# Reading a minibinder interface on a DUF1579 protein

The starting design is a 73-residue minibinder of four helices, modelled against the strands and loops of its target, a DUF1579 domain-containing protein from Acidobacteriota.

Target sequence: MEWGRSQQTRRARRRKPPAPSLSRSNLISGLAIGISPGRAEKSGEQGHGTNSIRRVMDGCVVEENFSGGDSMPLRGMSLSTFDARAQKWKQTWVDNEGGYLDFVGEFRDGHMILAREAAKDRRQVLQRMVFKNISAKDLDWSWERSLDGGKTWQVVWPIHYKRKI

Starting binder: DTKRKVIAFLEALLSAVRDDPELARELRKLLERLRKVSPDDDEEIRKIAREVFYVVIYGPSPEAEEKLRKRLQ

From the binder's first helix, Phe9 rests on target Pro37, Met72 and Trp157, while binder Leu13 and Val17 meet target Trp157 and Val156, respectively. In the following loop, binder Asp20 forms a salt bridge with target Arg145. The third helix sets Phe53, Val56 and Ile57 against target Trp157, and its Arg50 pairs with target Glu97.

All structures and outcomes here come from computational prediction, and none has been checked by experiment. Each trial mutates the binder and is compared with the reference, the best design up to that point.

## Trial 1

What happens when the first helix takes Phe9Leu and Val17Ser? Predicted binding is weaker, and the starting design remains the reference. Binder Phe9 lies against target Pro37, Met72 and Trp157, and binder Val17 against target Val156, whereas the variant cannot be placed reliably. Both mutations remove nonpolar surface, a plausible cost, though their shares cannot be separated.

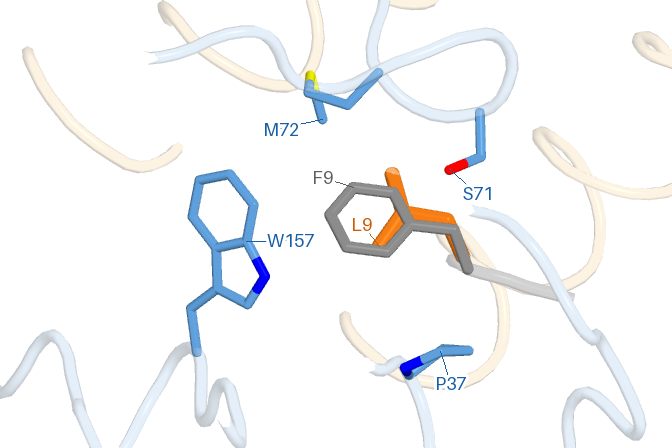
Phe9Leu near target Pro37, Ser71, Met72 and Trp157, with the old side chain gray, the new one orange and target residues blue. Here and below, any dashes link polar atoms that lie close in one sampled model; a bond that most other predictions lack is treated as absent in the text.

## Trial 2

Can two positive side chains turn hydrophobic, through Lys5Ile and Arg18Leu? Predicted affinity is much lower, so neither is kept. Binder Lys5, in the first helix, only grazes target Glu45, Gln46, Asp70 and Ser71, and the binder's loop residue Arg18 brushes target Gln154. The variant has no dependable pose, and such light contacts do not explain so large a loss.

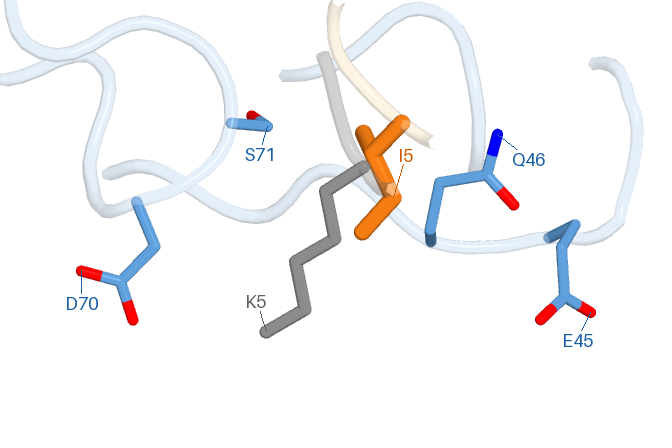
Lys5Ile beside target Glu45, Gln46, Asp70 and Ser71.

## Trial 3

What about Leu23Phe in the second helix, with Pro60Asp in the loop after the third? The pair is predicted to stabilize the complex, and this design becomes the reference. Binder Pro60 hardly reaches target Arg145, but the aspartate forms salt bridges with target Arg123 and Arg145 and leans on Val125. Binder position 23 trades target Val156 for Arg145.

The pose also shifts. Binder Asp20 gains target Arg123 and Leu147, binder Leu13 moves from target Trp157 to Val156, and binder Val17 and Asp19 lose contacts. Carboxylates and an aromatic ring are natural partners for arginines, which may explain the gain, but neither mutation can claim it alone.

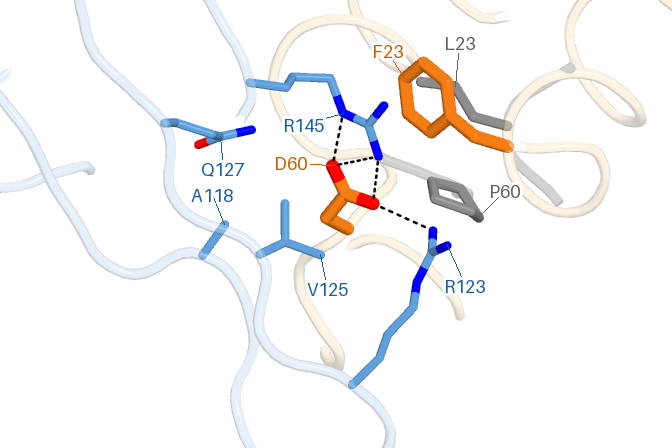
Pro60Asp and Leu23Phe, with the binders superimposed, near target Arg123, Val125 and Arg145.

## Trial 4

How does the design respond to Asp20Arg with Phe53Ile? Predicted binding is far weaker, and the reference stands. Binder Asp20 pairs with target Arg123 and Arg145, while binder Phe53 covers target Met72 and Trp157. No convincing arrangement emerges for the variant. Reversing the charge probably brings repulsion, and isoleucine may fill the ring's space poorly.

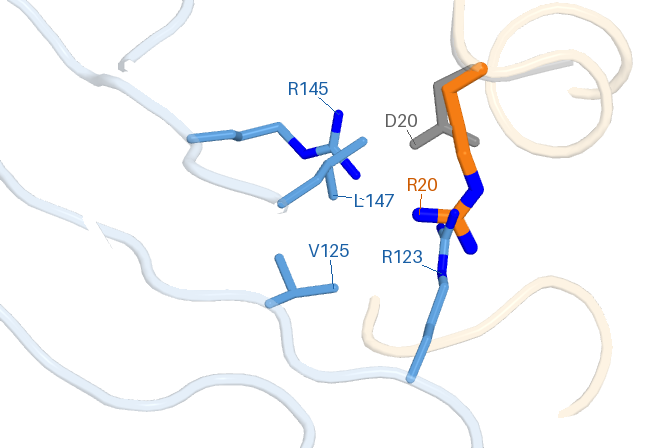
Asp20Arg, overlaid on the earlier pose, near target Arg123, Arg145 and Leu147.

## Trial 5

Where do Phe23Leu and Asp60Gly lead? They are predicted to destabilize the complex greatly and are discarded. Both original side chains meet target Arg145, and binder Asp60 also pairs with target Arg123. Without them, the placement is uncertain. This variant differs from the starting design only by glycine in place of proline, so loop flexibility may matter alongside the lost charge.

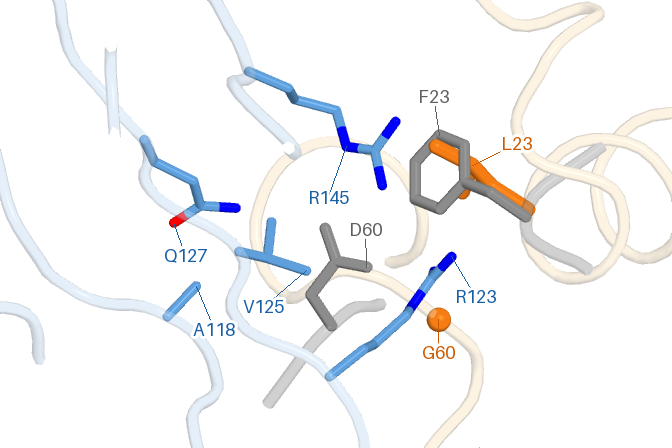
Asp60Gly and Phe23Leu, overlaid on the earlier pose, by target Arg123, Val125 and Arg145.

## Trial 6

What follows from Val6Gln in the first helix and Arg50Phe in the third? Predicted affinity is far lower, leaving the reference unchanged. Binder Val6 only skims target Ser71, but binder Arg50 lies along target Pro73 and pairs with Glu97. The variant finds no reliable position. Phenylalanine cannot supply that salt bridge, which makes it the likelier cause, though it is not tested alone.

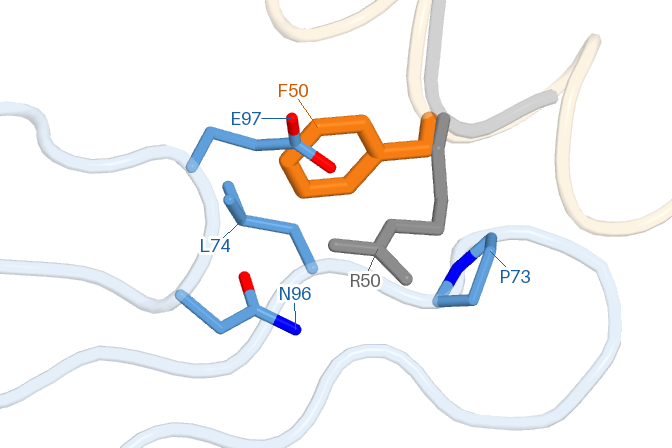
Arg50Phe, overlaid on the earlier pose, beside target Pro73, Asn96 and Glu97.

## Trial 7

What if Asp20Trp and Glu22Trp put two large rings near the start of the second helix? Much weaker predicted binding rules the pair out. Binder Asp20 forms salt bridges with target Arg123 and Arg145, and binder Glu22 with target Arg122 and Arg123. Tryptophan can stack on arginine, yet no trustworthy pose results, suggesting that bulk is a poor substitute for negative charge here.

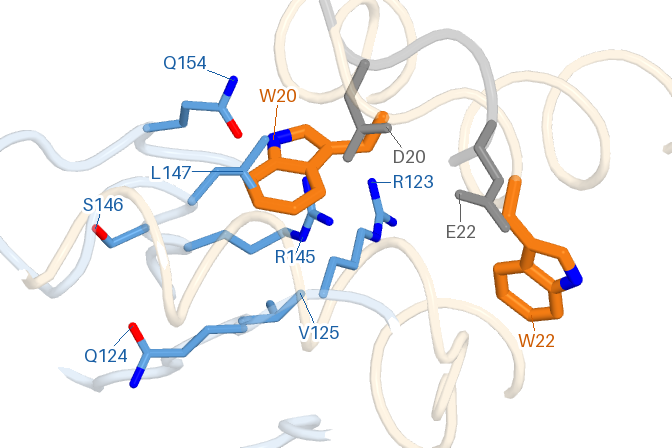
Asp20Trp and Glu22Trp, overlaid on the earlier pose, near target Arg123, Arg145, Leu147 and Gln154.

## Trial 8

How does Asp60Gly fare when its partner is Thr2Arg? Predicted affinity is much lower, and both are dropped. In the reference, Thr2 of the first helix touches target Ser71, and binder Asp60 engages target Arg123 and Arg145. The variant's placement is unresolved. Binder Phe23 is present this time, so suspicion falls on the lost aspartate, although Thr2Arg may contribute.

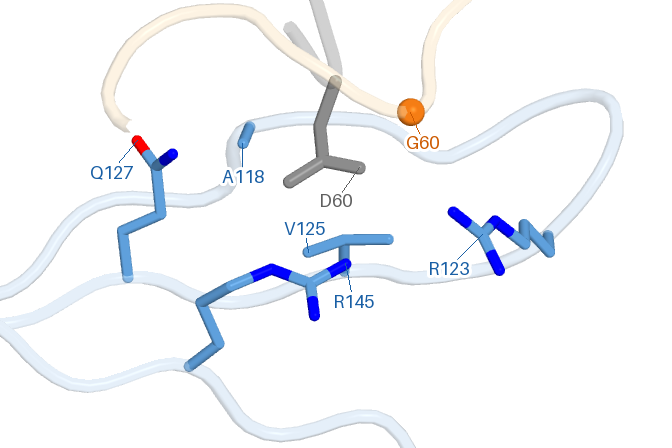
Asp60Gly, overlaid on the earlier pose, with target Arg123, Val125 and Arg145.

## Trial 9

What does Pro62Asp do on its own in the fourth helix? It is predicted to destabilize the complex severely and is not retained. Binder Pro62 makes only glancing contact with target Ala118, and the variant has no credible pose, so contacts offer little explanation. Proline's rigidity may help position the nearby loop carrying binder Asp60.

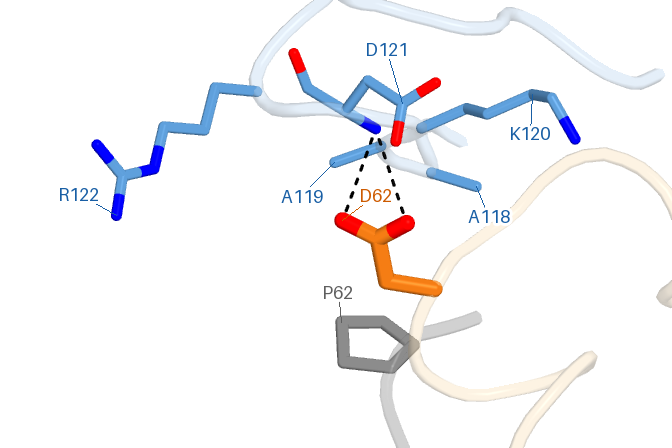
Pro62Asp near target Ala118, Asp121 and Arg122.

## Trial 10

Would two leucines, Val6Leu and Asp60Leu, suit this surface? Predicted binding is far weaker, so the reference holds. Binder Val6 scarcely meets target Ser71, whereas binder Asp60 contacts target Val125 and pairs with Arg123 and Arg145. The variant cannot be positioned with confidence. Leucine could in principle pack against valine, so the missing charge seems the likelier problem.

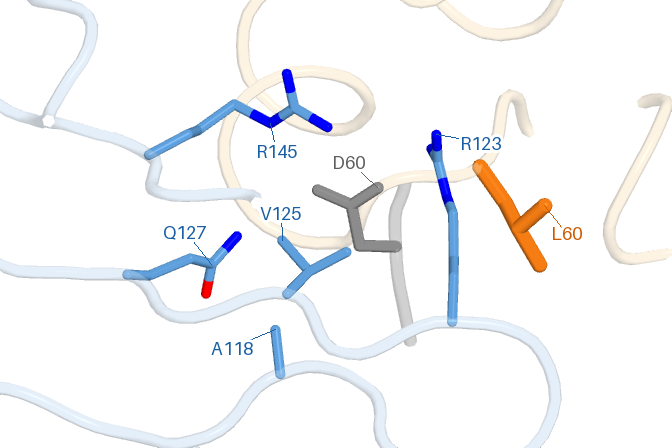
Asp60Leu, overlaid on the earlier pose, near target Arg123, Val125 and Arg145.

## Trial 11

What comes of lengthening one side chain in the first helix with Ala16Met? Predicted affinity is much lower, and alanine stays. Binder Ala16 sits just within reach of target Gln154 and Val155, while the methionine variant yields no reliable complex. The longer side chain may keep the helix from settling against this strand.

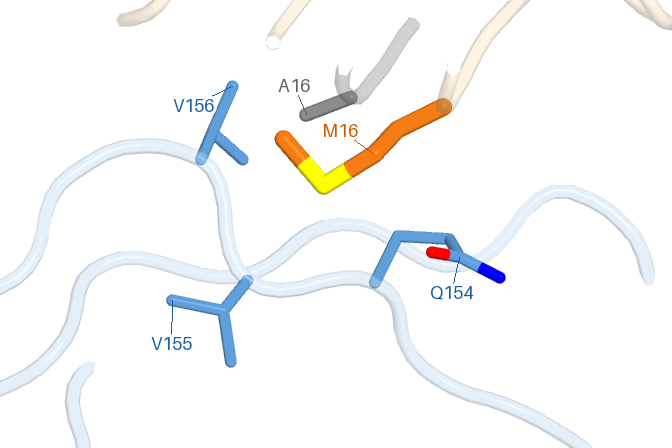
Ala16Met beside target Gln154, Val155 and Val156.

## Trial 12

And if two side chains shrink, through Glu22Asp and Phe53Ser? Predicted binding is weaker, and neither carries forward. Binder Glu22 pairs with target Arg122 and Arg123, but the shorter aspartate holds no lasting contact. At binder position 53, serine keeps target Met72 and loses Trp157. Elsewhere, binder Leu13 returns to target Trp157 and binder Val17 gains target Gln154 and Val156, apparently too little to offset the lost reach and aromatic surface.

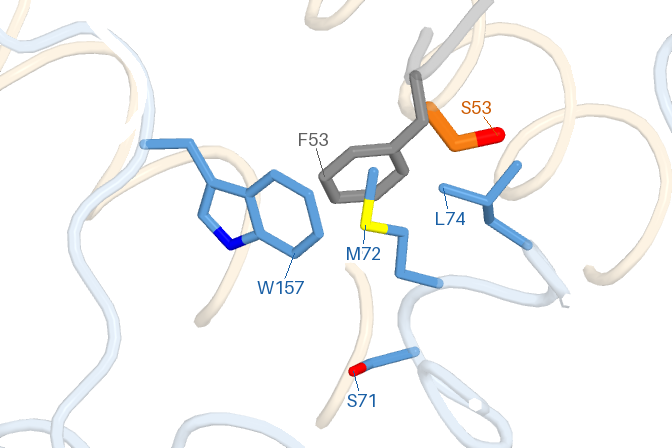
Phe53Ser among target Ser71, Met72, Leu74 and Trp157.

## Trial 13

How do the neighboring loop mutations Asp60Glu and Ser61Asn play out? Together they are predicted to destabilize the complex greatly, and the reference is unchanged. Binder Asp60 bridges target Arg123 and Arg145, and binder Ser61 brushes target Arg116 and Ala118. The variant keeps the charge but lacks a convincing pose. Side-chain length may therefore matter at position 60, or the asparagine may disturb the loop.

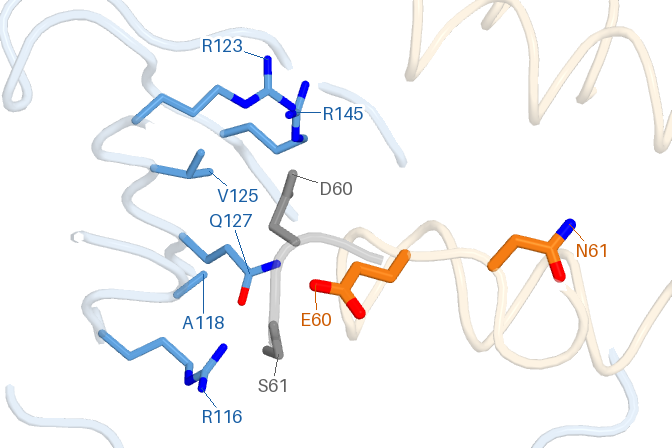
Asp60Glu and Ser61Asn, overlaid on the earlier pose, near target Arg116, Arg123 and Arg145.

## Trial 14

What is the effect of Leu13Phe in the first helix with Leu72Ala in the fourth? Predicted affinity is higher, and both enter the reference. Binder Leu13 touches target Val156, whereas phenylalanine spans Val156 and Trp157. Binder Lys5 and Phe9 gain target Ser71 and binder Val17 regains target Val156, although Phe9 leaves target Trp157 and binder Tyr58 loses a hydrogen bond to target Trp93.

Binder position 72 makes no persistent contact before or after. Fuller coverage of the hydrophobic strand by the new ring is thus the likelier explanation, though the pair is never separated.

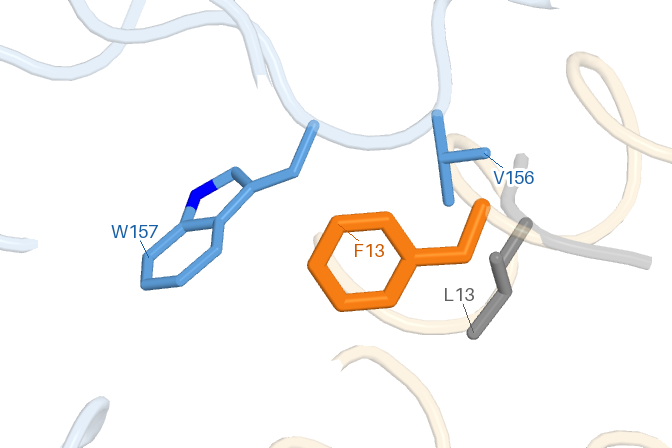
Leu13Phe against target Val156 and Trp157.

## Trial 15

What do Phe23Glu and Arg50Gln do to this new reference? They make predicted binding much weaker and are set aside. Binder Phe23 rests on target Arg145, while binder Arg50 touches target Pro73, hydrogen-bonds to the Asn96 backbone and pairs with Glu97. The variant's position is uncertain. An added acid near the arginines apparently cannot make up for removing both the ring and the positive charge.

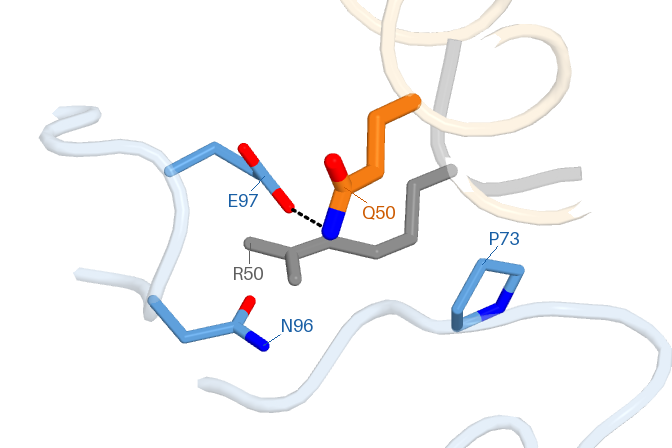
Arg50Gln beside target Pro73, Asn96 and Glu97.

## Trial 16

Does exchanging one positive residue for another, Lys67Arg, matter? Predicted binding is stronger, and the variant becomes the reference. From the fourth helix, binder Lys67 hydrogen-bonds to the backbone of target Glu97, whereas arginine forms a salt bridge with its side chain. Binder Phe9 also picks up target Pro37. Here a single mutation earns the credit, probably because arginine's broad guanidinium group reaches the carboxylate more readily.

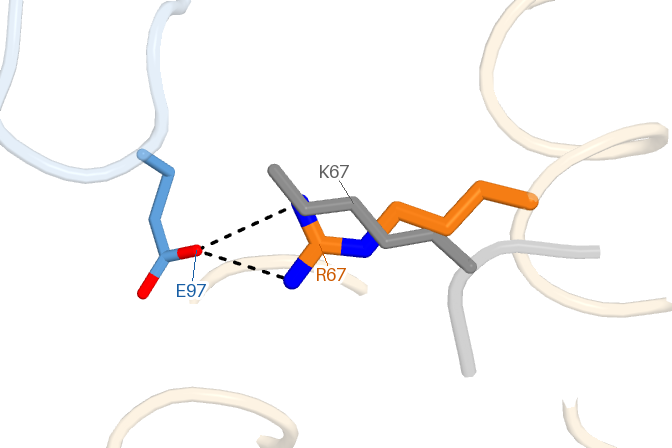
Lys67Arg with target Glu97.

## Trial 17

How does Ala16Met behave now that the reference has changed? Predicted affinity is lower, so alanine is again retained. This time there is a pose to inspect. Methionine preserves alanine's backbone hydrogen bond to target Gln154 and its packing against Val156, and adds target Pro158. However, binder Phe13, Asp20 and Ile57 lose their packing against target Val156, Leu147 and Trp143, respectively. The extra bulk seems to gain local contact at the expense of the wider fit.

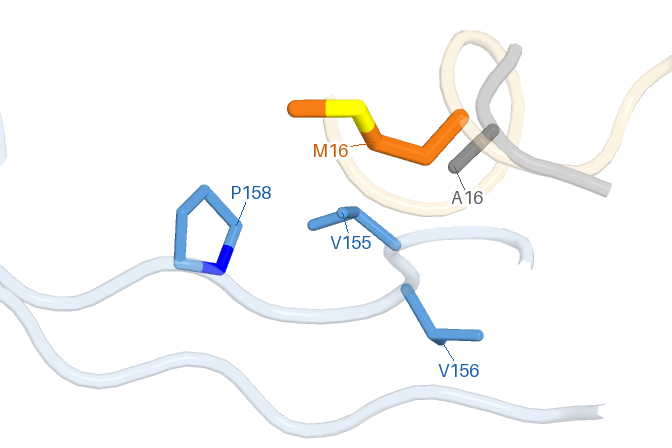
Ala16Met near target Val155, Val156 and Pro158.

## Trial 18

What results from combining Asp20Tyr with Glu22Asp? The mutations are predicted to destabilize the complex severely, and neither is adopted. The original acids together engage target Arg122, Arg123 and Arg145, while the variant cannot be reliably placed. Glu22Asp still allows a pose in trial 12, which points toward the loss of binder Asp20, although the backgrounds differ.

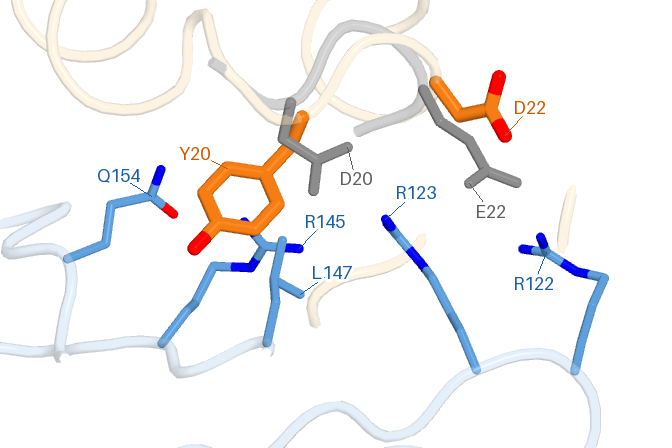
Asp20Tyr and Glu22Asp, overlaid on the earlier pose, by target Arg122, Arg123 and Arg145.

## Trial 19

What does more aromatic surface bring, through Lys5Phe and Phe23Trp? Predicted binding is far weaker, and the reference stays. Binder position 5 extends from target Ser71 to Glu45, Gln46, Gly47 and Met72, and binder position 23 keeps target Arg145 while adding Val156. Yet binder Glu22 loses its salt bridge to target Arg122, and binder Asp20 leaves target Leu147. The rings may displace useful interactions, though the contacts do not fully explain the size of the loss.

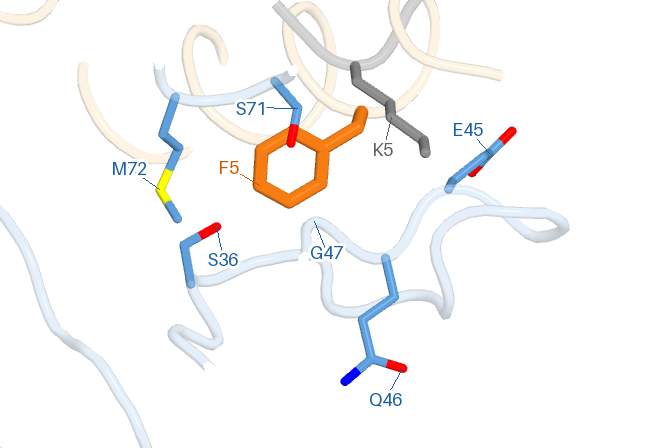
Lys5Phe among target Glu45, Gln46, Gly47, Ser71 and Met72.

## What this target wants from a binder

The best design overall is the reference from trial 16, carrying Leu13Phe, Leu23Phe, Pro60Asp, Lys67Arg and Leu72Ala. Its predicted affinity is far higher than that of the starting design, and its interface is modelled with confidence.

Final binder: DTKRKVIAFLEAFLSAVRDDPEFARELRKLLERLRKVSPDDDEEIRKIAREVFYVVIYGDSPEAEERLRKRAQ

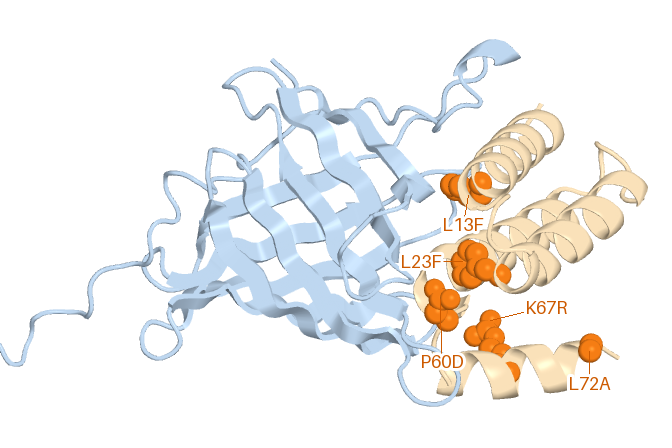
The whole final complex, with the target pale blue, the binder pale orange and the side chains that differ from the start as orange spheres.

The predictions favor negative charge facing target Arg122, Arg123 and Arg145, supplied by binder Asp20, Glu22 and Asp60, with the ring of Phe23 alongside. Length appears to count as well as charge, since variants that exchange aspartate and glutamate fare worse. Opposite target Glu97, they favor arginine at binder positions 50 and 67.

On the hydrophobic surface formed by target Met72, Val156 and Trp157, the predictions favor phenylalanine at binder positions 9, 13 and 53. Binder Val56 and Ile57 add packing and backbone hydrogen bonds nearby, though neither is varied.

The predictions disfavor replacing the binder's arginine-facing acids, putting methionine at position 16 or aspartate at 62, and enlarging positions 5 and 23 together. Only positions 16, 62 and 67 are tested singly, so the other preferences are inferred from pairs. Across these trials, added bulk appears worthwhile only when the surrounding salt bridges and overall fit are preserved.